Shaping a nanobody against a putative cell wall-associated hydrolase

The starting design is a 126-residue nanobody that rests its CDR2 and CDR3 loops against a putative cell wall-associated hydrolase from Bacilli. Every structure and binding outcome here comes from computation, and none from measurement.

The target sequence is MKRLLSILMLVAFFSSVFPMHEAAAATTKQGKIVSEVKKTIGVKYKMGGTTTKGFDCSGLTQYVYKKSVKTKLPRTSQQQGKVKAKKVNLKQVQPGDLLFYGSEKAAYHVGVYIGQGKMVHAPKPGDRVKVTQTKYYKPSFAKRVVK

The starting nanobody is EVQLVESGGGLVQPGGSLRLSCAASGRTFSDYTMAWFRQAPGQEREFVAGIEPSGGYTLYADSVRGRFTNSRDNSKNTLYLQMNSLRAEDTAVYYCAAARYGAFPFMKGTKDFEYWGQGTLVTVSS

Backbone model:
Amino acid sequence: MKRLLSILMLVAFFSSVFPMHEAAAATTKQGKIVSEVKKTIGVKYKMGGTTTKGFDCSGLTQYVYKKSVKTKLPRTSQQQGKVKAKKVNLKQVQPGDLLFYGSEKAAYHVGVYIGQGKMVHAPKPGDRVKVTQTKYYKPSFAKRVVK
Amino acid sequence: EVQLVESGGGLVQPGGSLRLSCAASGRTFSDYTMAWFRQAPGQEREFVAGIEPSGGYTLYADSVRGRFTNSRDNSKNTLYLQMNSLRAEDTAVYYCAAARYGAFPFMKGTKDFEYWGQGTLVTVSS
């Protein structure tokens, strides 16, 4: 009984710490955010847009967070940058984190980190929601809203 | 709306230097991505340099990298272009441009910018 429970706890703990951390993205709030934002890839940029008919940068994050984890983000990137949430070290960002560009008081752009040095964002008028490598567009700060 | 006025153009010898200014009026300057474009006779406007709203990140066209420095002073609502080691191929009308929206590193086309100055002529000739 105690030995079997200890082995089961160790296996579950090992799975949760090492392989489950990477494999469980789709079953956590962070994983739900990543799954939803990936579905938006290819949607056109639309100034003021907050739906799958078109997004701007902060309309995309607002839509994704509401749909995936029922979390209401403010409308603009400036307001989202000011949200009271954990400010994350850029070397320790996790899938689902918000990546901001500019200062916390004046963020001009925002995207969703999806892991492996990549984010999904609506970049500019005339373009579409796309994956961008963060090494080519280094974020200024990051926030973790869920948890 | 934002109004933009360039100044500082003129005649300069090859290898010389020139500093352009762009004074902005109207809406809050610090909200805008700013850029310099240039247009030589018979050519389309081409991107020269861009700078994010806070001034902390800049981009340059390959042809000017290392010779031009783009900067901004948000307290004076002014954008600057320091042009060093000038060449004959830098001869153009230089335009200041502003946009409130868009991811800065992708903002390199003329259609990405909403507001434009009237331009200042730079001539590099002996």

Residues are numbered sequentially along each chain, not by an antibody scheme. In CDR2, Glu52 and Pro53 meet target Tyr108. CDR3 supplies the rest of the interface, from Tyr101 against target Met47 to Phe106, Met107 and Asp112 around target Lys124. This design is the current lead until a mutant displaces it, and each mutant is made from the lead of the moment.

The first mutant changes phenylalanine 106 to serine. The phenylalanine lies against target His121, Pro123, Lys124 and Thr132, and its backbone hydrogen-bonds to Lys124. In the computational screen, the mutation is predicted to weaken binding. No reliable pose emerges, probably because a small polar group cannot cover the surface the ring covers.

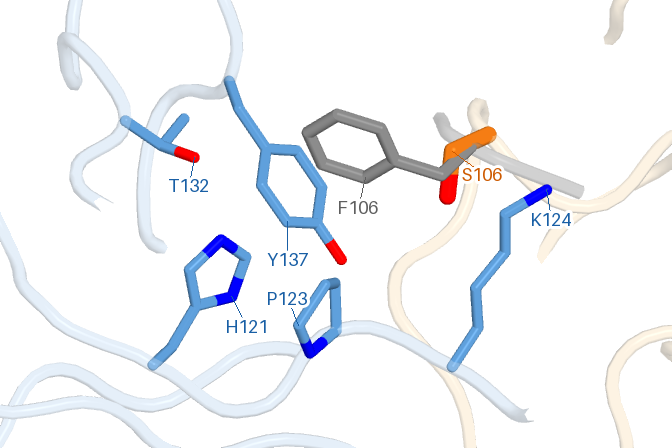
Phenylalanine 106 (gray) to serine (orange), with target residues in blue, including His121, Pro123 and Lys124. Each close-up shows one of several predicted models, with close polar atoms joined by dashes; some don't hold up in repeat predictions, and the text doesn't count them.

Next, binder tyrosine 101, which leans on target Met47, becomes leucine. Following this mutation, the modelled complex shows impaired binding. Its geometry is uncertain, but methionine often pairs well with aromatic rings, and leucine may be a poorer partner.

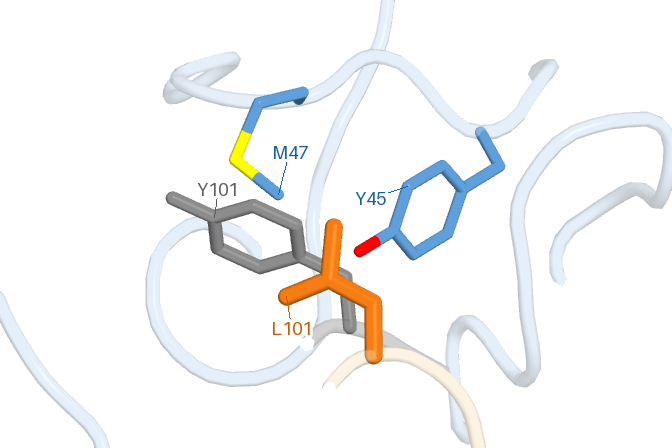
Tyrosine 101 to leucine, beside target Tyr45 and Met47.

Glycine 102 to methionine adds a side chain where the binder only grazes target Tyr45, Tyr108, His109 and Pro123 through Pro125. With methionine present, predicted binding appears diminished. The nanobody cannot be placed reliably; the loop may need glycine's small size or backbone freedom.

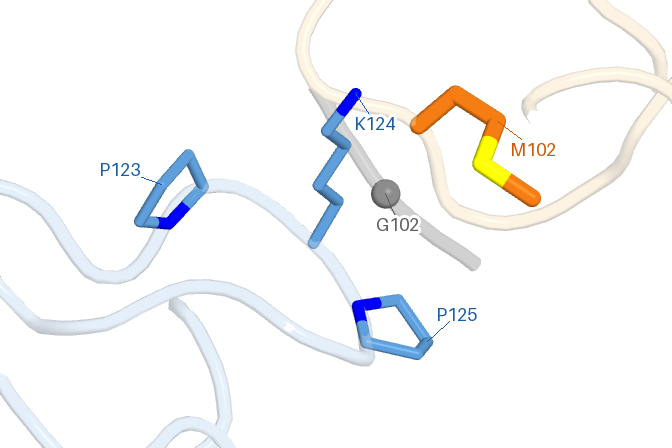
Glycine 102 to methionine, near target Pro123, Lys124 and Pro125.

Phenylalanine 106 to threonine puts a branched side chain in place of the ring beside target His121 and Pro123. In silico, affinity declines relative to the current lead. The pose is unresolved, and threonine, like serine, is plausibly too short and polar.

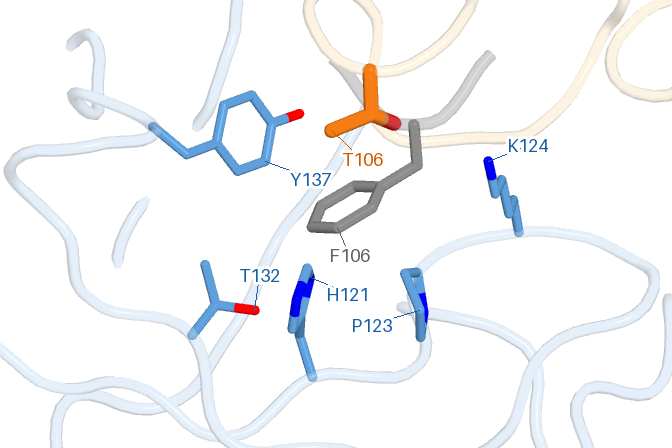
Phenylalanine 106 to threonine, near target His121, Pro123 and Lys124.

A double mutant combines tyrosine 57 to phenylalanine with phenylalanine 104 to tyrosine. The original residues respectively brush target Tyr136 and press against target Tyr108. The model suggests that the pair hinders recognition of the target. One hydroxyl is removed and another added, and with no dependable pose, neither can be singled out.

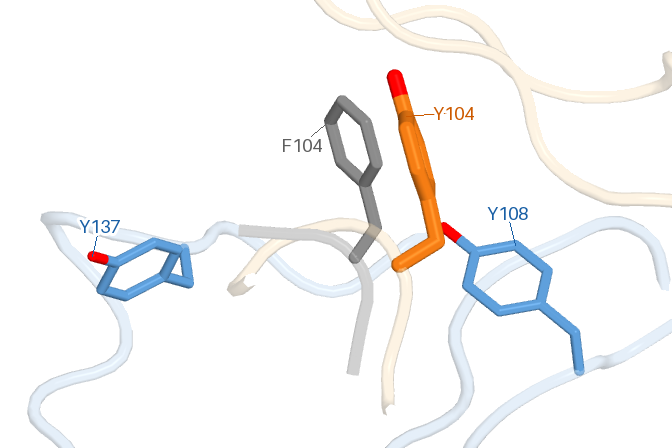
Phenylalanine 104 to tyrosine, with target Tyr108 and Tyr137.

Phenylalanine 106 to leucine offers an aliphatic side chain to the same patch of target His121, Pro123, Lys124 and Thr132. The screen predicts weaker binding, and again gives no settled pose. Taken with serine and threonine, this suggests that the ring's size and flatness matter beyond hydrophobicity alone.

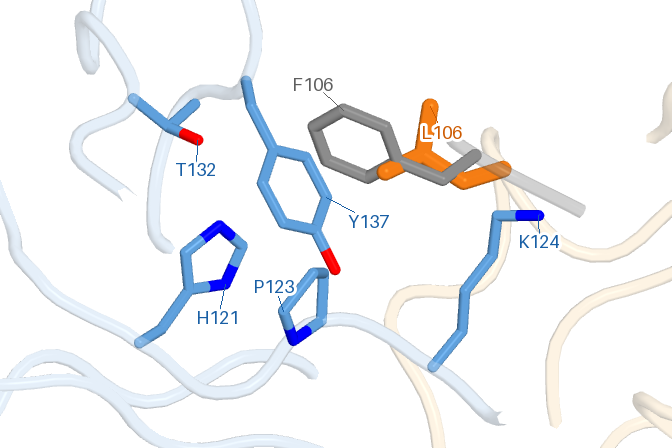
Phenylalanine 106 to leucine, near target His121, Pro123 and Lys124.

In CDR2, glycine 56 to arginine is paired with tyrosine 57 to arginine. The glycine has no lasting contact, and the tyrosine only skims target Tyr136. Following these mutations, the modelled complex shows greatly improved binding, and the mutant becomes the current lead. Arg57 hydrogen-bonds to the backbone of target Lys138, Arg56 finds no regular partner, and binder Phe106 loses touch with target Thr132. Arginine's long reach and hydrogen-bond donors plausibly help at 57, although the pair does not separate the two effects.

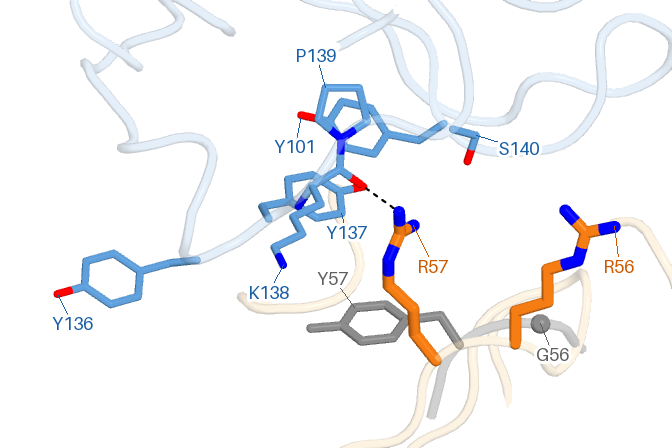
Glycine 56 and tyrosine 57 to arginine, with target Tyr101 and Tyr136 through Ser140.

Proline 105, which sits against target Tyr137, is then changed to glutamate. In its presence, predicted binding appears sharply diminished. No clear pose remains. The likely cost is trading a rigid, nonpolar ring for a flexible, charged chain beside an aromatic surface.

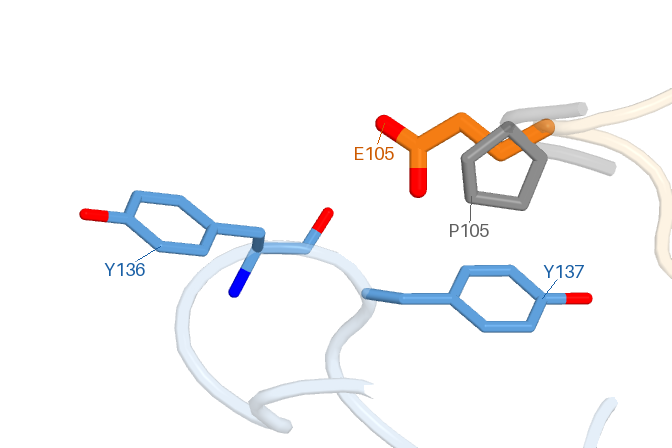
Proline 105 to glutamate, beside target Tyr136 and Tyr137.

Arginine 57 to tyrosine comes together with glutamate 114 to glutamine. The arginine bonds to the backbone of target Lys138, whereas the glutamate has no stable contact. Computed affinity falls below that of the current lead. Neither new residue holds the target, and binder Phe106 loses contact with target His121 and Lys130. Since Arg56 remains, the result points toward Arg57 as useful, though Gln114 may share the blame.

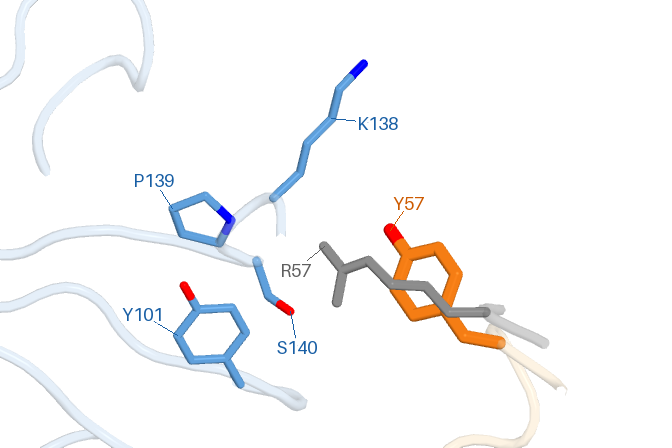
Arginine 57 to tyrosine, near target Lys138, Pro139 and Ser140.

Glutamate 114 to proline changes that noncontacting CDR3 position alone. The model suggests that it enhances recognition, so it joins both arginines in the current lead. Proline makes no persistent contact either, leaving the gain unexplained by contacts; it may restrain the base of the loop.

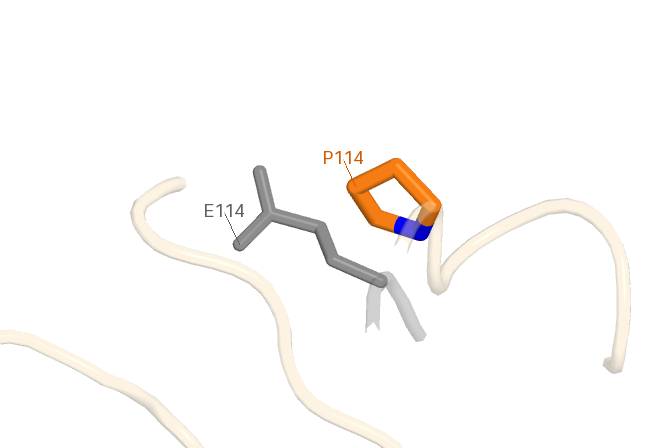
Glutamate 114 to proline, with no target residue near enough to draw.

Another mutant joins alanine 103 to serine with aspartate 112 to tyrosine. The alanine touches target His109, Pro123 and Tyr137 and shares a backbone hydrogen bond with Pro123, while the aspartate forms a salt bridge with target Lys124. In the screen, the pair is predicted to weaken binding severely. No trustworthy pose results, and either a hydroxyl in a largely nonpolar site or the lost charge could be responsible.

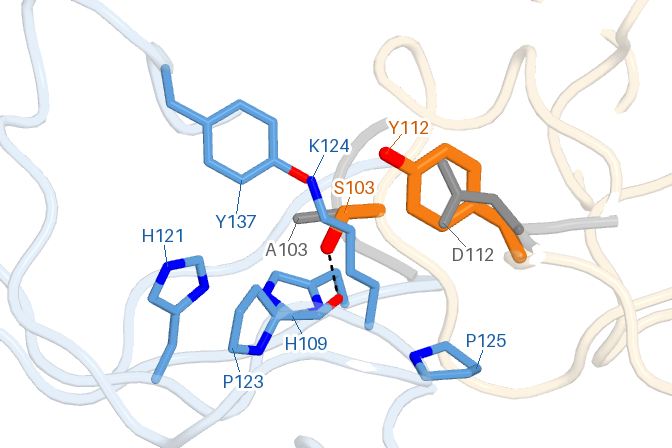
Alanine 103 to serine and aspartate 112 to tyrosine, with target His109, Pro123, Lys124 and Tyr137.

Phenylalanine 104 to leucine replaces a residue whose ring meets target Tyr108 and whose backbone, in the current lead, hydrogen-bonds to target Tyr137. Afterward, the modelled complex shows greatly impaired binding. Leucine makes only glancing contact with either tyrosine, suggesting that a broad aromatic face is needed here.

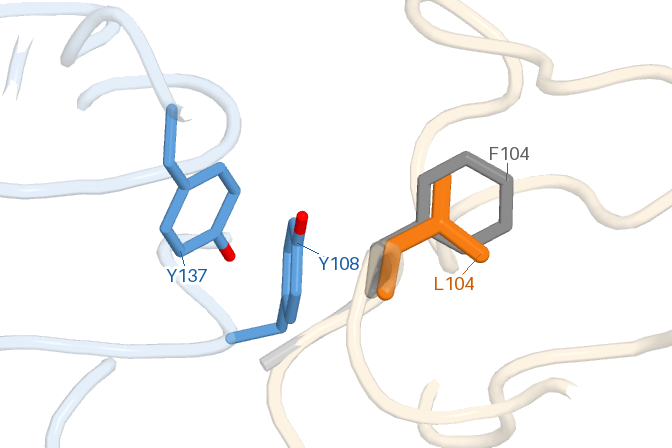
Phenylalanine 104 to leucine, with target Tyr108 and Tyr137.

Aspartate 112 to leucine alters only the salt-bridge partner of target Lys124. With leucine there, predicted binding appears much diminished. The pose is uncertain, but because the two side chains are similar in shape, the missing negative charge is the likely cause, consistent with the earlier tyrosine mutant.

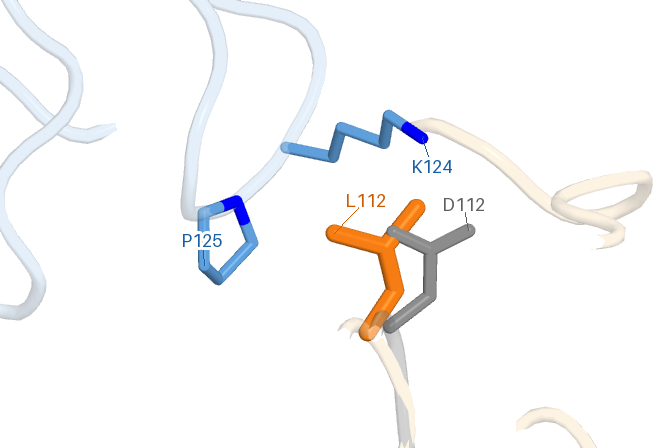
Aspartate 112 to leucine, laid onto the earlier design's pose beside target Lys124 and Pro125.

Proline 53 to phenylalanine is combined with arginine 57 to tyrosine. The proline rests on target Tyr108; the arginine lies along target Tyr137 and bonds to the Lys138 backbone. In silico, affinity drops far below that of the current lead. There is no reliable pose. Losing the arginine probably contributes, and a bulky ring at 53 may add crowding.

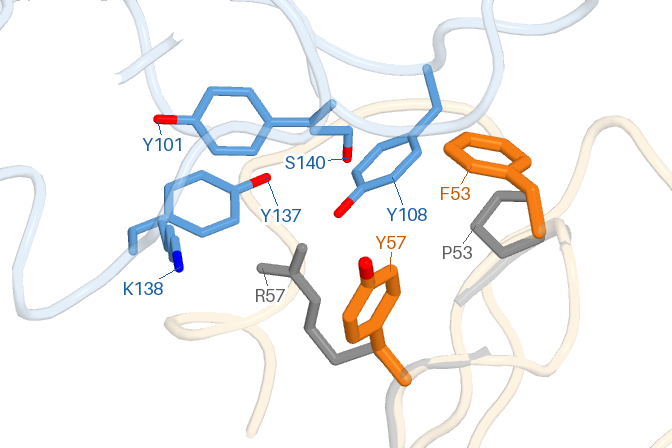
Proline 53 to phenylalanine and arginine 57 to tyrosine, laid onto the earlier pose near target Tyr108, Tyr137 and Lys138.

Alanine 103 to phenylalanine enlarges the side chain facing target His109, Pro123 and Tyr137. The model suggests that this strongly enhances recognition, and the mutant becomes the current lead. The ring keeps those neighbours and reaches target Tyr101, Met119 and His121, while the backbone bond to Pro123 survives. It appears to fill a largely aromatic pocket that alanine leaves mostly empty. Elsewhere, binder Glu52 and Arg57 gain hydrogen bonds to target Tyr137, Arg57 also bonds to target Ser140, and binder Phe104 loses its backbone bond to Tyr137.

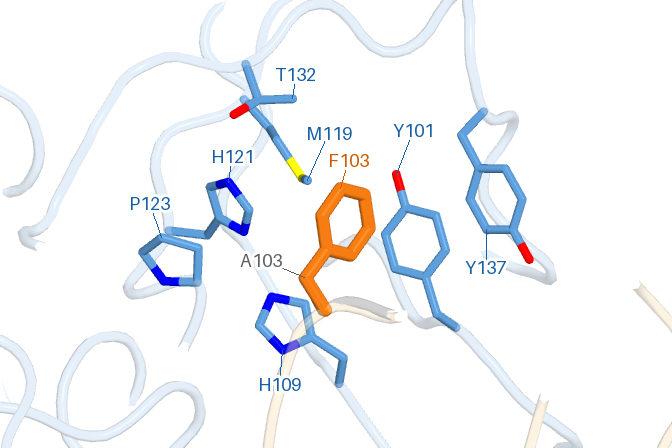
Alanine 103 to phenylalanine, among target Tyr101, His109, Met119, His121, Pro123 and Tyr137.

Glutamate 52 to lysine reverses the charge of a residue that touches target Tyr108 and hydrogen-bonds to target Tyr137. The screen predicts much weaker binding. No dependable pose is found. Charged lysine cannot accept a hydrogen bond from the tyrosine hydroxyl, and it may also repel binder Arg57.

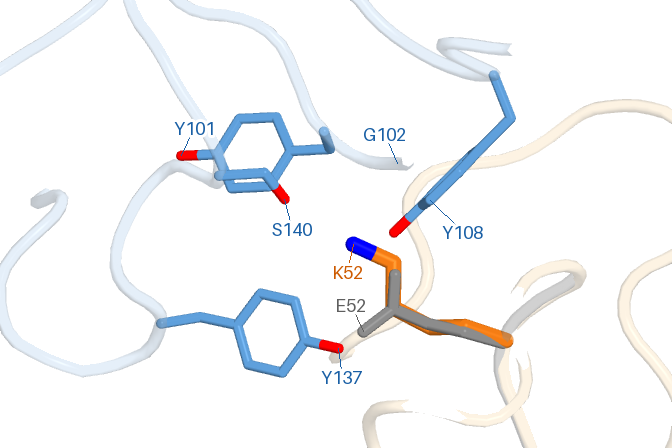
Glutamate 52 to lysine, laid onto the earlier pose near target Tyr108, Tyr137 and Ser140.

The best design overall carries Arg56, Arg57, Phe103 and Pro114. It is predicted to bind far better than the start, with a confidently modelled interface.

Its sequence is EVQLVESGGGLVQPGGSLRLSCAASGRTFSDYTMAWFRQAPGQEREFVAGIEPSGRRTLYADSVRGRFTNSRDNSKNTLYLQMNSLRAEDTAVYYCAAARYGFFPFMKGTKDFPYWGQGTLVTVSS

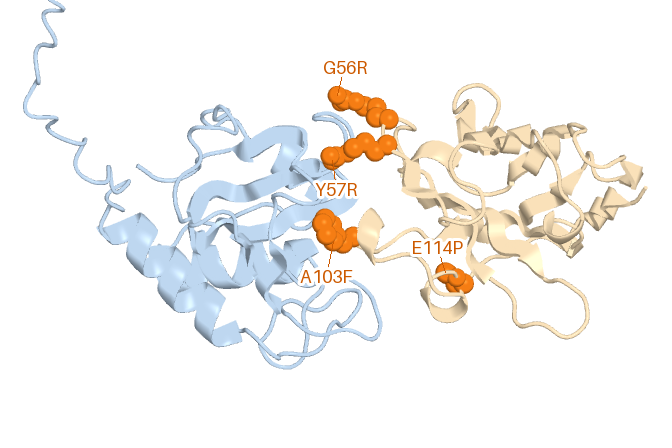
The final complex, with the target pale blue, the binder pale orange and side chains that differ from the start as orange spheres.

For this target, the predictions favor an aromatic CDR3 flanked by polar anchors. Binder Phe103 fills the pocket around target His109 and Met119, Phe104 meets target Tyr108 and Tyr137, Phe106 covers target Pro123 and Lys124, and binder Tyr101 rests on target Met47. The favored anchors are an acid at 112 for target Lys124, an acid at 52 for target Tyr137, and arginine at 57 for target Tyr137, Ser140 and the Lys138 backbone. Glycine at 102 and prolines at 105 and 114 are preferred, possibly for loop shape, while the separate value of Pro53 and Arg56 remains untested. The predictions argue against trading the CDR3 rings for smaller side chains, adding bulk at 102 or charge at 105, and removing or reversing the charge of either acidic anchor.